Editing a minibinder against a HIT domain protein

The surface this binder covers is an exposed strand edge, a neighboring helix and the greasy patch between them, with the target's C-terminal tail off to one side. The target is a HIT domain-containing protein from a Deltaproteobacteria bacterium, and the minibinder is 70 residues long. Every structure and binding outcome here is computed, not measured.

Target sequence: MWAPWRMELVSKGETPSGCIFCELPLERDDRKNLILGRTGRTFAMLNKYPYNNGHLMVIPRQHASDVHALSEGDYQELSEMLRVALRLVGRGYAPHGANLGMNLGRVAGAGIADHLHWHVVPRWGGDTNFMPVLTDTKVMVEHLNASWERLRPLFDAEYRRGAAVTSW

Starting binder: GSVIVEVDGREVPVPVGSLWIFIEPEKVYFVYVLEKGQYAKVEVEKKDIKPSQLRSKAYKVMDDFLKAIQ

Here is the predicted structure of the unmutated complex.
């Protein structure tokens, strides 16, 4: 099984720089970074290594590794974007179901610099892949750029001013 | 590691230390895995829960389980 997100991580040592979930929303290239939308406290982006078409993540902009460490405002915005993301994936892909989840600890690296993120994974009948376990390589039916083109406009319509204020 | 959890008639490997919501056609399942052999699974009929309640229900399942083992 290959792990392309570890391109040249000094696999003999620690990652040399900061958290990508803290850094990517500060950059100005949402298409390159696969960012689908953002608010003042949250953002959504495609997973670069999806288990199914439409696999995305909803992420608080605050770096926190414990679900109970989020402020009430962060908690509320995160929850609302999660609900919106679930709805928009439904509109974009018409899946039979969905898995929502997060890894909370003891997962490799989780206790040190992990940045909480909810996974949203569309499901179709007969699917046996579960995102937290990389079992068998699946044939990707949709390129990530195509997924971005499909979902970004839906998020734009929901969050037309998502970067400007904490409310929409 | 993972724990095998039965969800909607399927065996699903769920990572240790994770909290998941499985939205199926008729039911929603809330699963929290603390460690091997210690997990909580709660299912509700989909008609009995709204999407806006998913997050708070998941956290309650986790918190109730943690309290019960302590």
């Amino acid at each position: 099984m290959w792990a392309p997100w570890r391109m040249e991580l000094v696999s003999k040592g620690e990652t040399p720089s900061g958290c990508i979930f803290c850094e990517l929303p500060l950059e100005r290239d949402d298409r390159k970074n696969l960012i689908l939308g953002r608010t003042g406290r949250t953002f959504a982006m495609l997973n670069k290594y999806p288990y199914n078409n439409g696999h995305l993540m909803v992420i608080p902009r605050q770096h926190a590794s414990d679900v109970h460490a989020l402020s009430e405002g962060d908690y509320q915005e995160l929850s609302e974007m999660l609900r919106v993301a679930l709805r928009l994936v439904g509109r974009g892909y018409a899946p039979h179901g969905a898995n929502l989840g997060m890894n909370l600890g003891r997962v490799a690296g989780a206790g040190i610099a992990d940045h909480l993120h909810w996974h949203v994974v569309p499901r179709w009948g007969g699917d046996t892949n579960f995102m937290p376990v990389l079992t068998d390589t699946k044939v990707m039916v949709e390129h990530l750029n195509a997924s971005w083109e499909r979902l970004r406009p839906l998020f734009d319509a929901e969050y037309r001013r998502g970067a400007a204020v904490t409310s929409w | 590691g993972s724990v095998i959890v039965e969800v909607d008639g399927r065996e699903v490997p769920v990572p240790v230390g994770s909290l998941w919501i499985f939205i199926e056609p008729e039911k929603v399942y809330f699963v929290y895995v603390l460690e091997k052999g210690q997990y909580a699974k709660v299912e509700v009929e989909k008609k009995d829960i709204k999407p806006s309640q998913l997050r708070s229900k998941a956290y309650k399942v986790m918190d109730d389980f943690l309290k019960a083992i302590q």

At the start, the binder's third strand pairs with the target's strand edge, with G17, L19, I21 and I23 hydrogen bonding backbone to backbone with target L104, M102, L100 and A98. The binder's helix sets P51, R55 and Y59 against the helical side of the site. Each candidate is made from the running best and compared with it.

Binding after R55L is predicted to be much stronger. The arginine, on the binder's helix, rests against target Y75 and S79 and hydrogen bonds to S79. Leucine gives up that bond and settles among target L78, S79, L82 and W118, while binder Y59 picks up target M102. A compact hydrocarbon probably suits this oily pocket better than a charge that is costly to bury. This candidate becomes the running best.

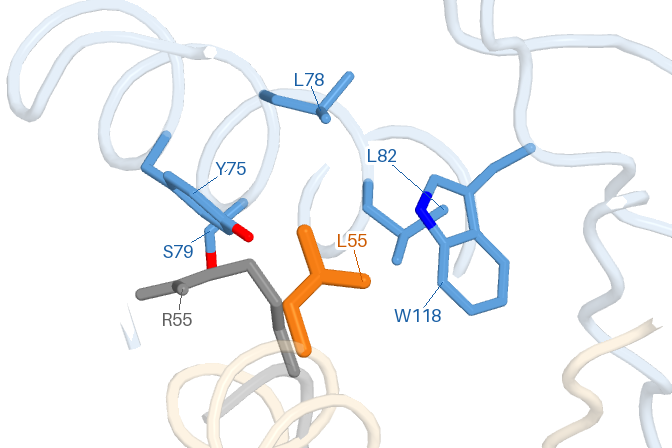
R55L beside target Y75, L78, S79, L82 and W118, with the old side chain gray, the new one orange and target residues blue. Dashes in these pictures mark polar contacts in a single prediction; the text goes by what most predictions agree on, which may be fewer bonds.

Judged against the running best, P51E with S56D improves predicted binding. Both sit on the binder's helix. Glutamate 51 leans on target R83, as proline does. Serine 56 has no steady partner, whereas aspartate lies against target Y75 and hydrogen bonds to it through both side chain and backbone. Those new bonds are a plausible cause, though this pair alone cannot assign credit. Both edits carry forward.

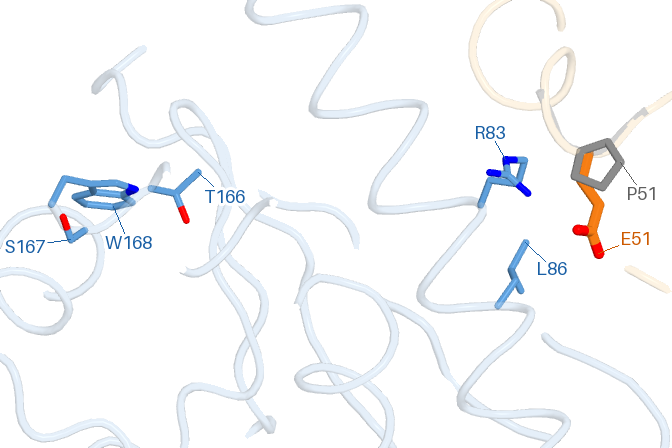
P51E with target R83, L86, T166, S167 and W168.

If you make R10S and P15E, both on the binder's second strand, predicted binding stays about where it is. Serine removes a positive charge from beside the target's positive R123 but finds no partner. Glutamate only grazes target N103, where proline has no steady contact. Both positions seem peripheral, and neither edit is kept.

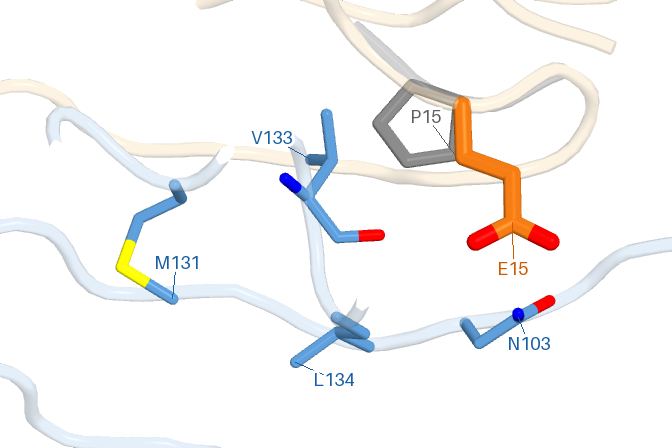
P15E with target N103, M131, V133 and L134.

Binding after R10H and W20M is predicted to be about the same. Histidine also ends the like-charge pairing with target R123 without adding a contact. On the binder's pairing strand, W20 covers target N99, L100, G101 and M131, while methionine keeps only L100 and G101. The full ring may be dispensable, but the running best stands.

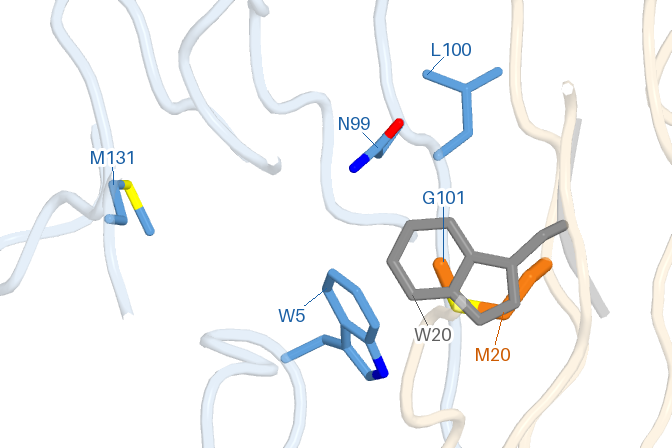
W20M with target W5, N99, L100, G101 and M131.

Against the running best, G17E with L55F weakens predicted binding. Glutamate 17 keeps the glycine's backbone bond to target L104, and phenylalanine touches the same target residues as L55 now does: Y75, L78, S79 and W118. Binder Y59, however, loses its contact with target M102 and its hydrogen bond to W118. The bigger ring may crowd Y59, or the strand may prefer glycine. Both edits are dropped.

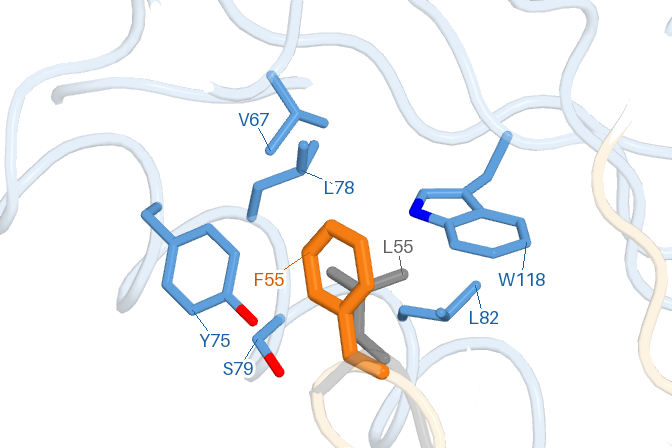
L55F with target V67, Y75, L78, S79, L82 and W118.

If you make R10K, predicted binding stays put. Lysine keeps the positive charge but, unlike arginine, does not stay near target R123. With serine and histidine also showing no benefit, that apparent repulsion seems to cost little. R10 remains.

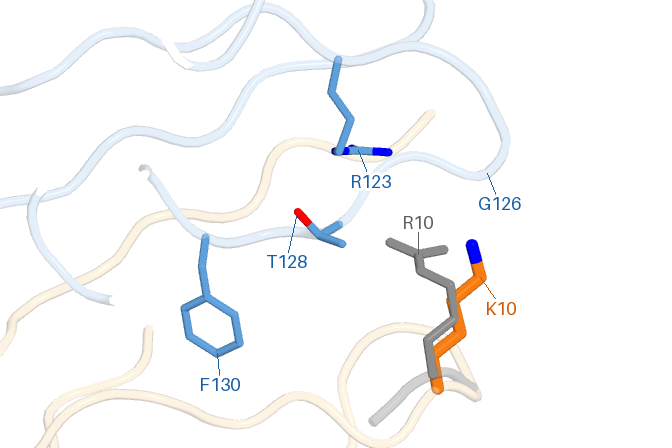
R10K with target R123, G126, T128 and F130.

Binding after E51P is predicted to be essentially unchanged. The restored proline touches target R83, as glutamate does, and also reaches S167 and W168 in the target's tail. The edit is not adopted here, but it separates the earlier pair: since undoing P51E costs nothing evident, S56D appears to account for that gain.

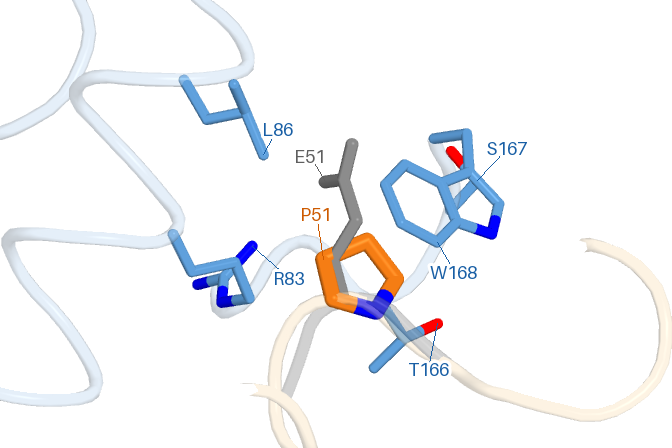
E51P with target R83, L86, T166, S167 and W168.

Compared with the running best, L19F with F22S sharply reduces predicted binding. Both are on the binder's pairing strand. Phenylalanine 19 keeps the backbone bond to target M102 and the contact with W118, and adds L104. Serine 22 hydrogen bonds to target N99 instead of covering it with a ring. The binder shifts, with L55 leaving target Y75 and L78 for L82 and E51 leaving R83. Either change in size could be unseating the helix, and neither is kept.

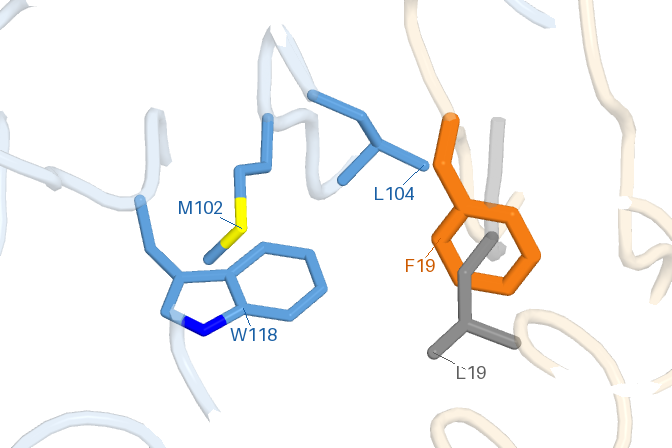
L19F with target M102, L104 and W118.

If you make P15D and E51Y, predicted binding goes down. Aspartate on the binder's second strand just brushes target N103, much as glutamate did. Tyrosine on the helix keeps the contact with target R83 and adds L86. The contacts do not explain the decline or show which edit causes it. The pair is discarded.

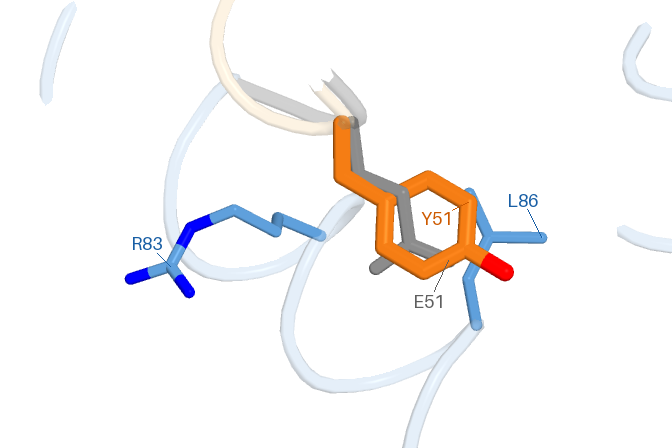
E51Y with target R83 and L86.

Binding after I23F is predicted to be weaker. At the end of the binder's pairing strand, isoleucine nestles against target L86 and L100, and its backbone bonds to A98 and R123. Phenylalanine keeps L86 and the A98 bond and lies against A98, but loses L100 and the R123 bond. A flat ring apparently fits this corner less well than a branched chain, so I23 stays.

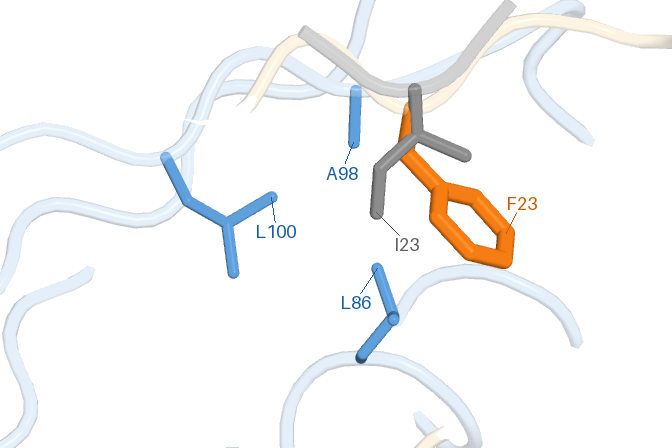
I23F with target L86, A98 and L100.

Judged against the running best, L55R with D56G greatly diminishes predicted binding. Arginine hydrogen bonds to target S79 and the backbone of Y75 but loses L78. Glycine, a poor helix former, gives up the aspartate's bonds to Y75 and hardly reaches it. Binder L19 and Y59 also lose their hold on the target's greasy patch. The pair removes both features linked to the earlier gains and is set aside.

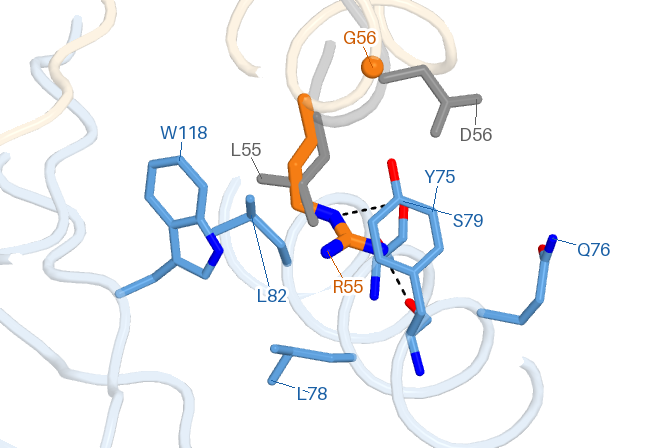
L55R and D56G with target Y75, Q76, L78, S79, L82 and W118.

If you make L55Y and D56N, predicted binding falls steeply. Tyrosine trades the leucine's contacts with target Y75, L78 and W118 for L82 and L100, keeping S79. Asparagine still hydrogen bonds to target Y75, though the backbone bond is gone, and binder Y59 loses target M102. Both aromatic candidates at position 55 suggest a pocket sized for leucine, but each carries a second edit. L55 and D56 stay.

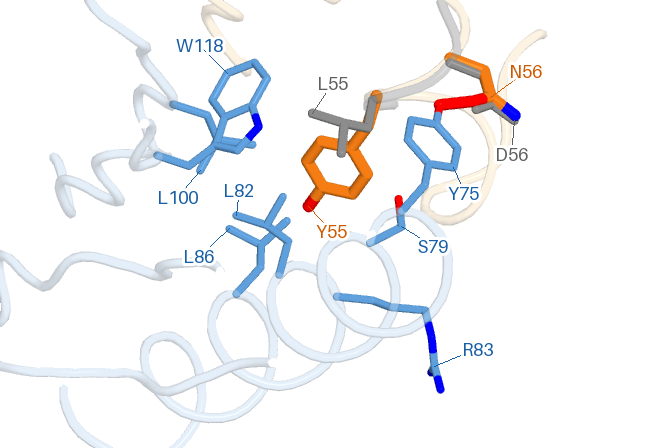
L55Y and D56N with target Y75, S79, L82, R83, L86, L100 and W118.

Binding after I21M and E51P is predicted to be stronger. In the middle of the binder's pairing strand, methionine keeps the isoleucine's backbone bond to target L100 and its packing against L100 and W118. Proline again adds target S167 and W168, while binder I23 loses target L100 and Y59 loses M102. Because E51P alone was neutral, I21M is the likely source. Its flexible chain may fill the space better, though the contacts do not show why. This is the new running best.

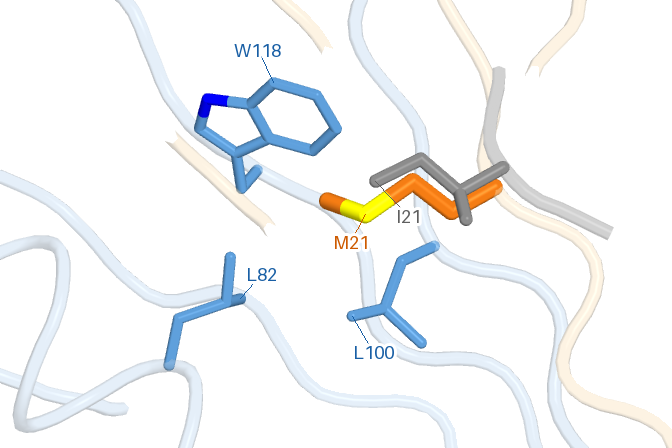
I21M with target L82, L100 and W118.

Relative to the running best, K50R makes no real difference to predicted binding. In the loop before the binder's helix, either side chain only skims target T166 and W168. One long positive residue replaces another at the rim, and K50 is retained.

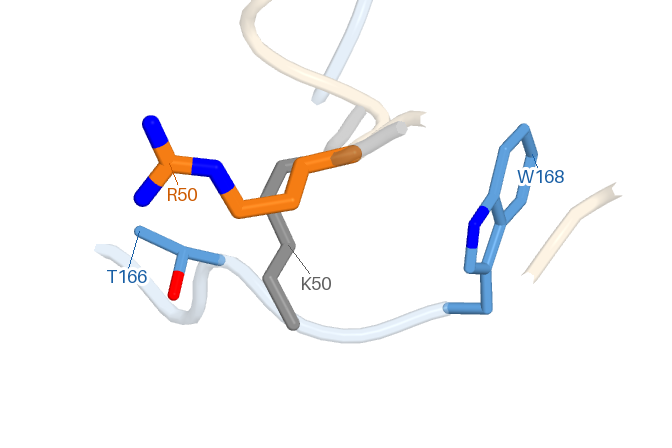
K50R with target T166 and W168.

If you make G17S and K46Y, predicted binding drops a long way. Serine keeps the strand's backbone bond to target L104. In a binder loop, K46 lies against target W168 and bonds to it through its backbone, and tyrosine does neither. The binder shifts, with W20 reaching target H119 and V121 and L19 leaving L104 and W118. Losing the tail contact or adding a side chain at position 17 could be responsible. Neither edit goes forward.

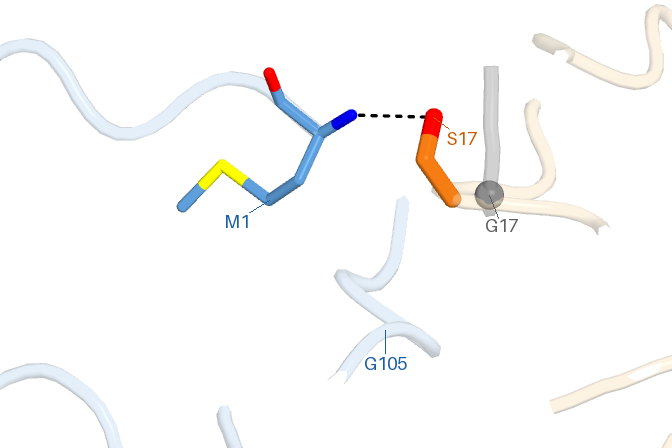
G17S with target M1 and G105.

Binding after M21H and I23R is predicted to be far weaker. In the running best, these strand residues cover target L100, W118, L86, A98 and W168. The candidate has no reliably predicted placement, so its contacts cannot be read. Polar and charged groups probably sit badly on such a greasy surface, and both edits are dropped.

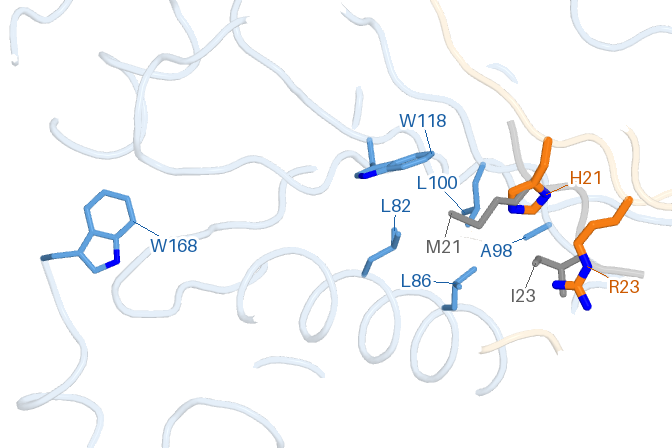
M21H and I23R with target L82, L86, A98, L100, W118 and W168.

Judged against the running best, K46M lowers predicted binding. Like tyrosine, methionine loses the lysine's packing and backbone bond with target W168. Binder L19 also loses target L104, and I23 loses L86. Lysine can lay both its carbon chain and its charge against an aromatic ring, which may be why length alone is no substitute. K46 stays.

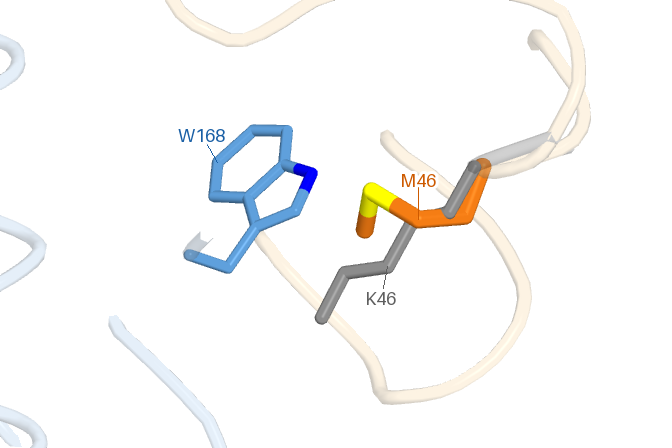
K46M with target W168.

If you make L54I and L55R, predicted binding goes down sharply. On the binder's helix, L54 touches target W168 and L55 fills the pocket by Y75, L78 and W118. The candidate cannot be placed with confidence. Arginine returns a charge to that pocket, consistent with its earlier showings, although isoleucine's lower helix propensity may contribute. Neither edit is kept.

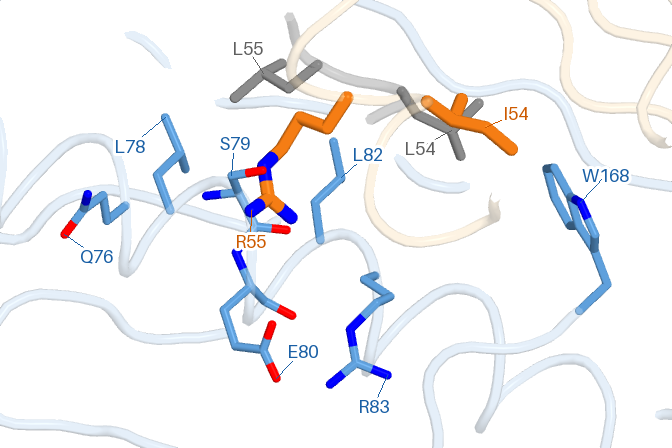
L54I and L55R overlaid on the running best's pose, with target Q76, L78, S79, E80, L82, R83 and W168.

The best design overall comes from the I21M and E51P candidate. It differs from the start by I21M, R55L and S56D, has a confidently modelled interface, and is predicted to bind far better.

Final binder: GSVIVEVDGREVPVPVGSLWMFIEPEKVYFVYVLEKGQYAKVEVEKKDIKPSQLLDKAYKVMDDFLKAIQ

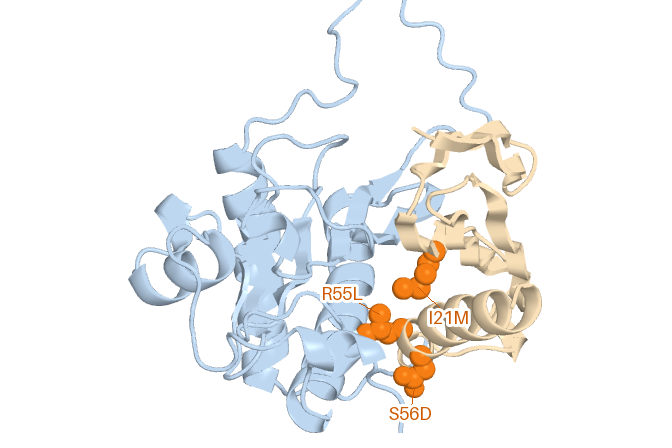
The final complex, with the target pale blue, the binder pale orange and side chains that differ from the start as orange spheres.

The predictions favor a binder whose strand pairs with target A98 to L104 and lays nonpolar side chains on the patch around L86, L100 and W118: leucine at binder position 19, methionine at 21 and isoleucine at 23. On the helix, they favor leucine at 55 for the pocket by target L78 and W118, and aspartate at 56 to bond with Y75. Binder Y59, never edited, packs alongside. Lysine at 46 appears to help hold target W168, with P51 and L54 also touching it.

Binder positions 10 and 50 look tolerant, 51 accepts proline or glutamate, and 20 may accept methionine. The predictions disfavor arginine at 55, phenylalanine at 23 and the loss of K46. With less certainty, since the edits came in pairs, they also argue against aromatic rings at 19 or 55, polar side chains at 21 to 23, and replacing G17.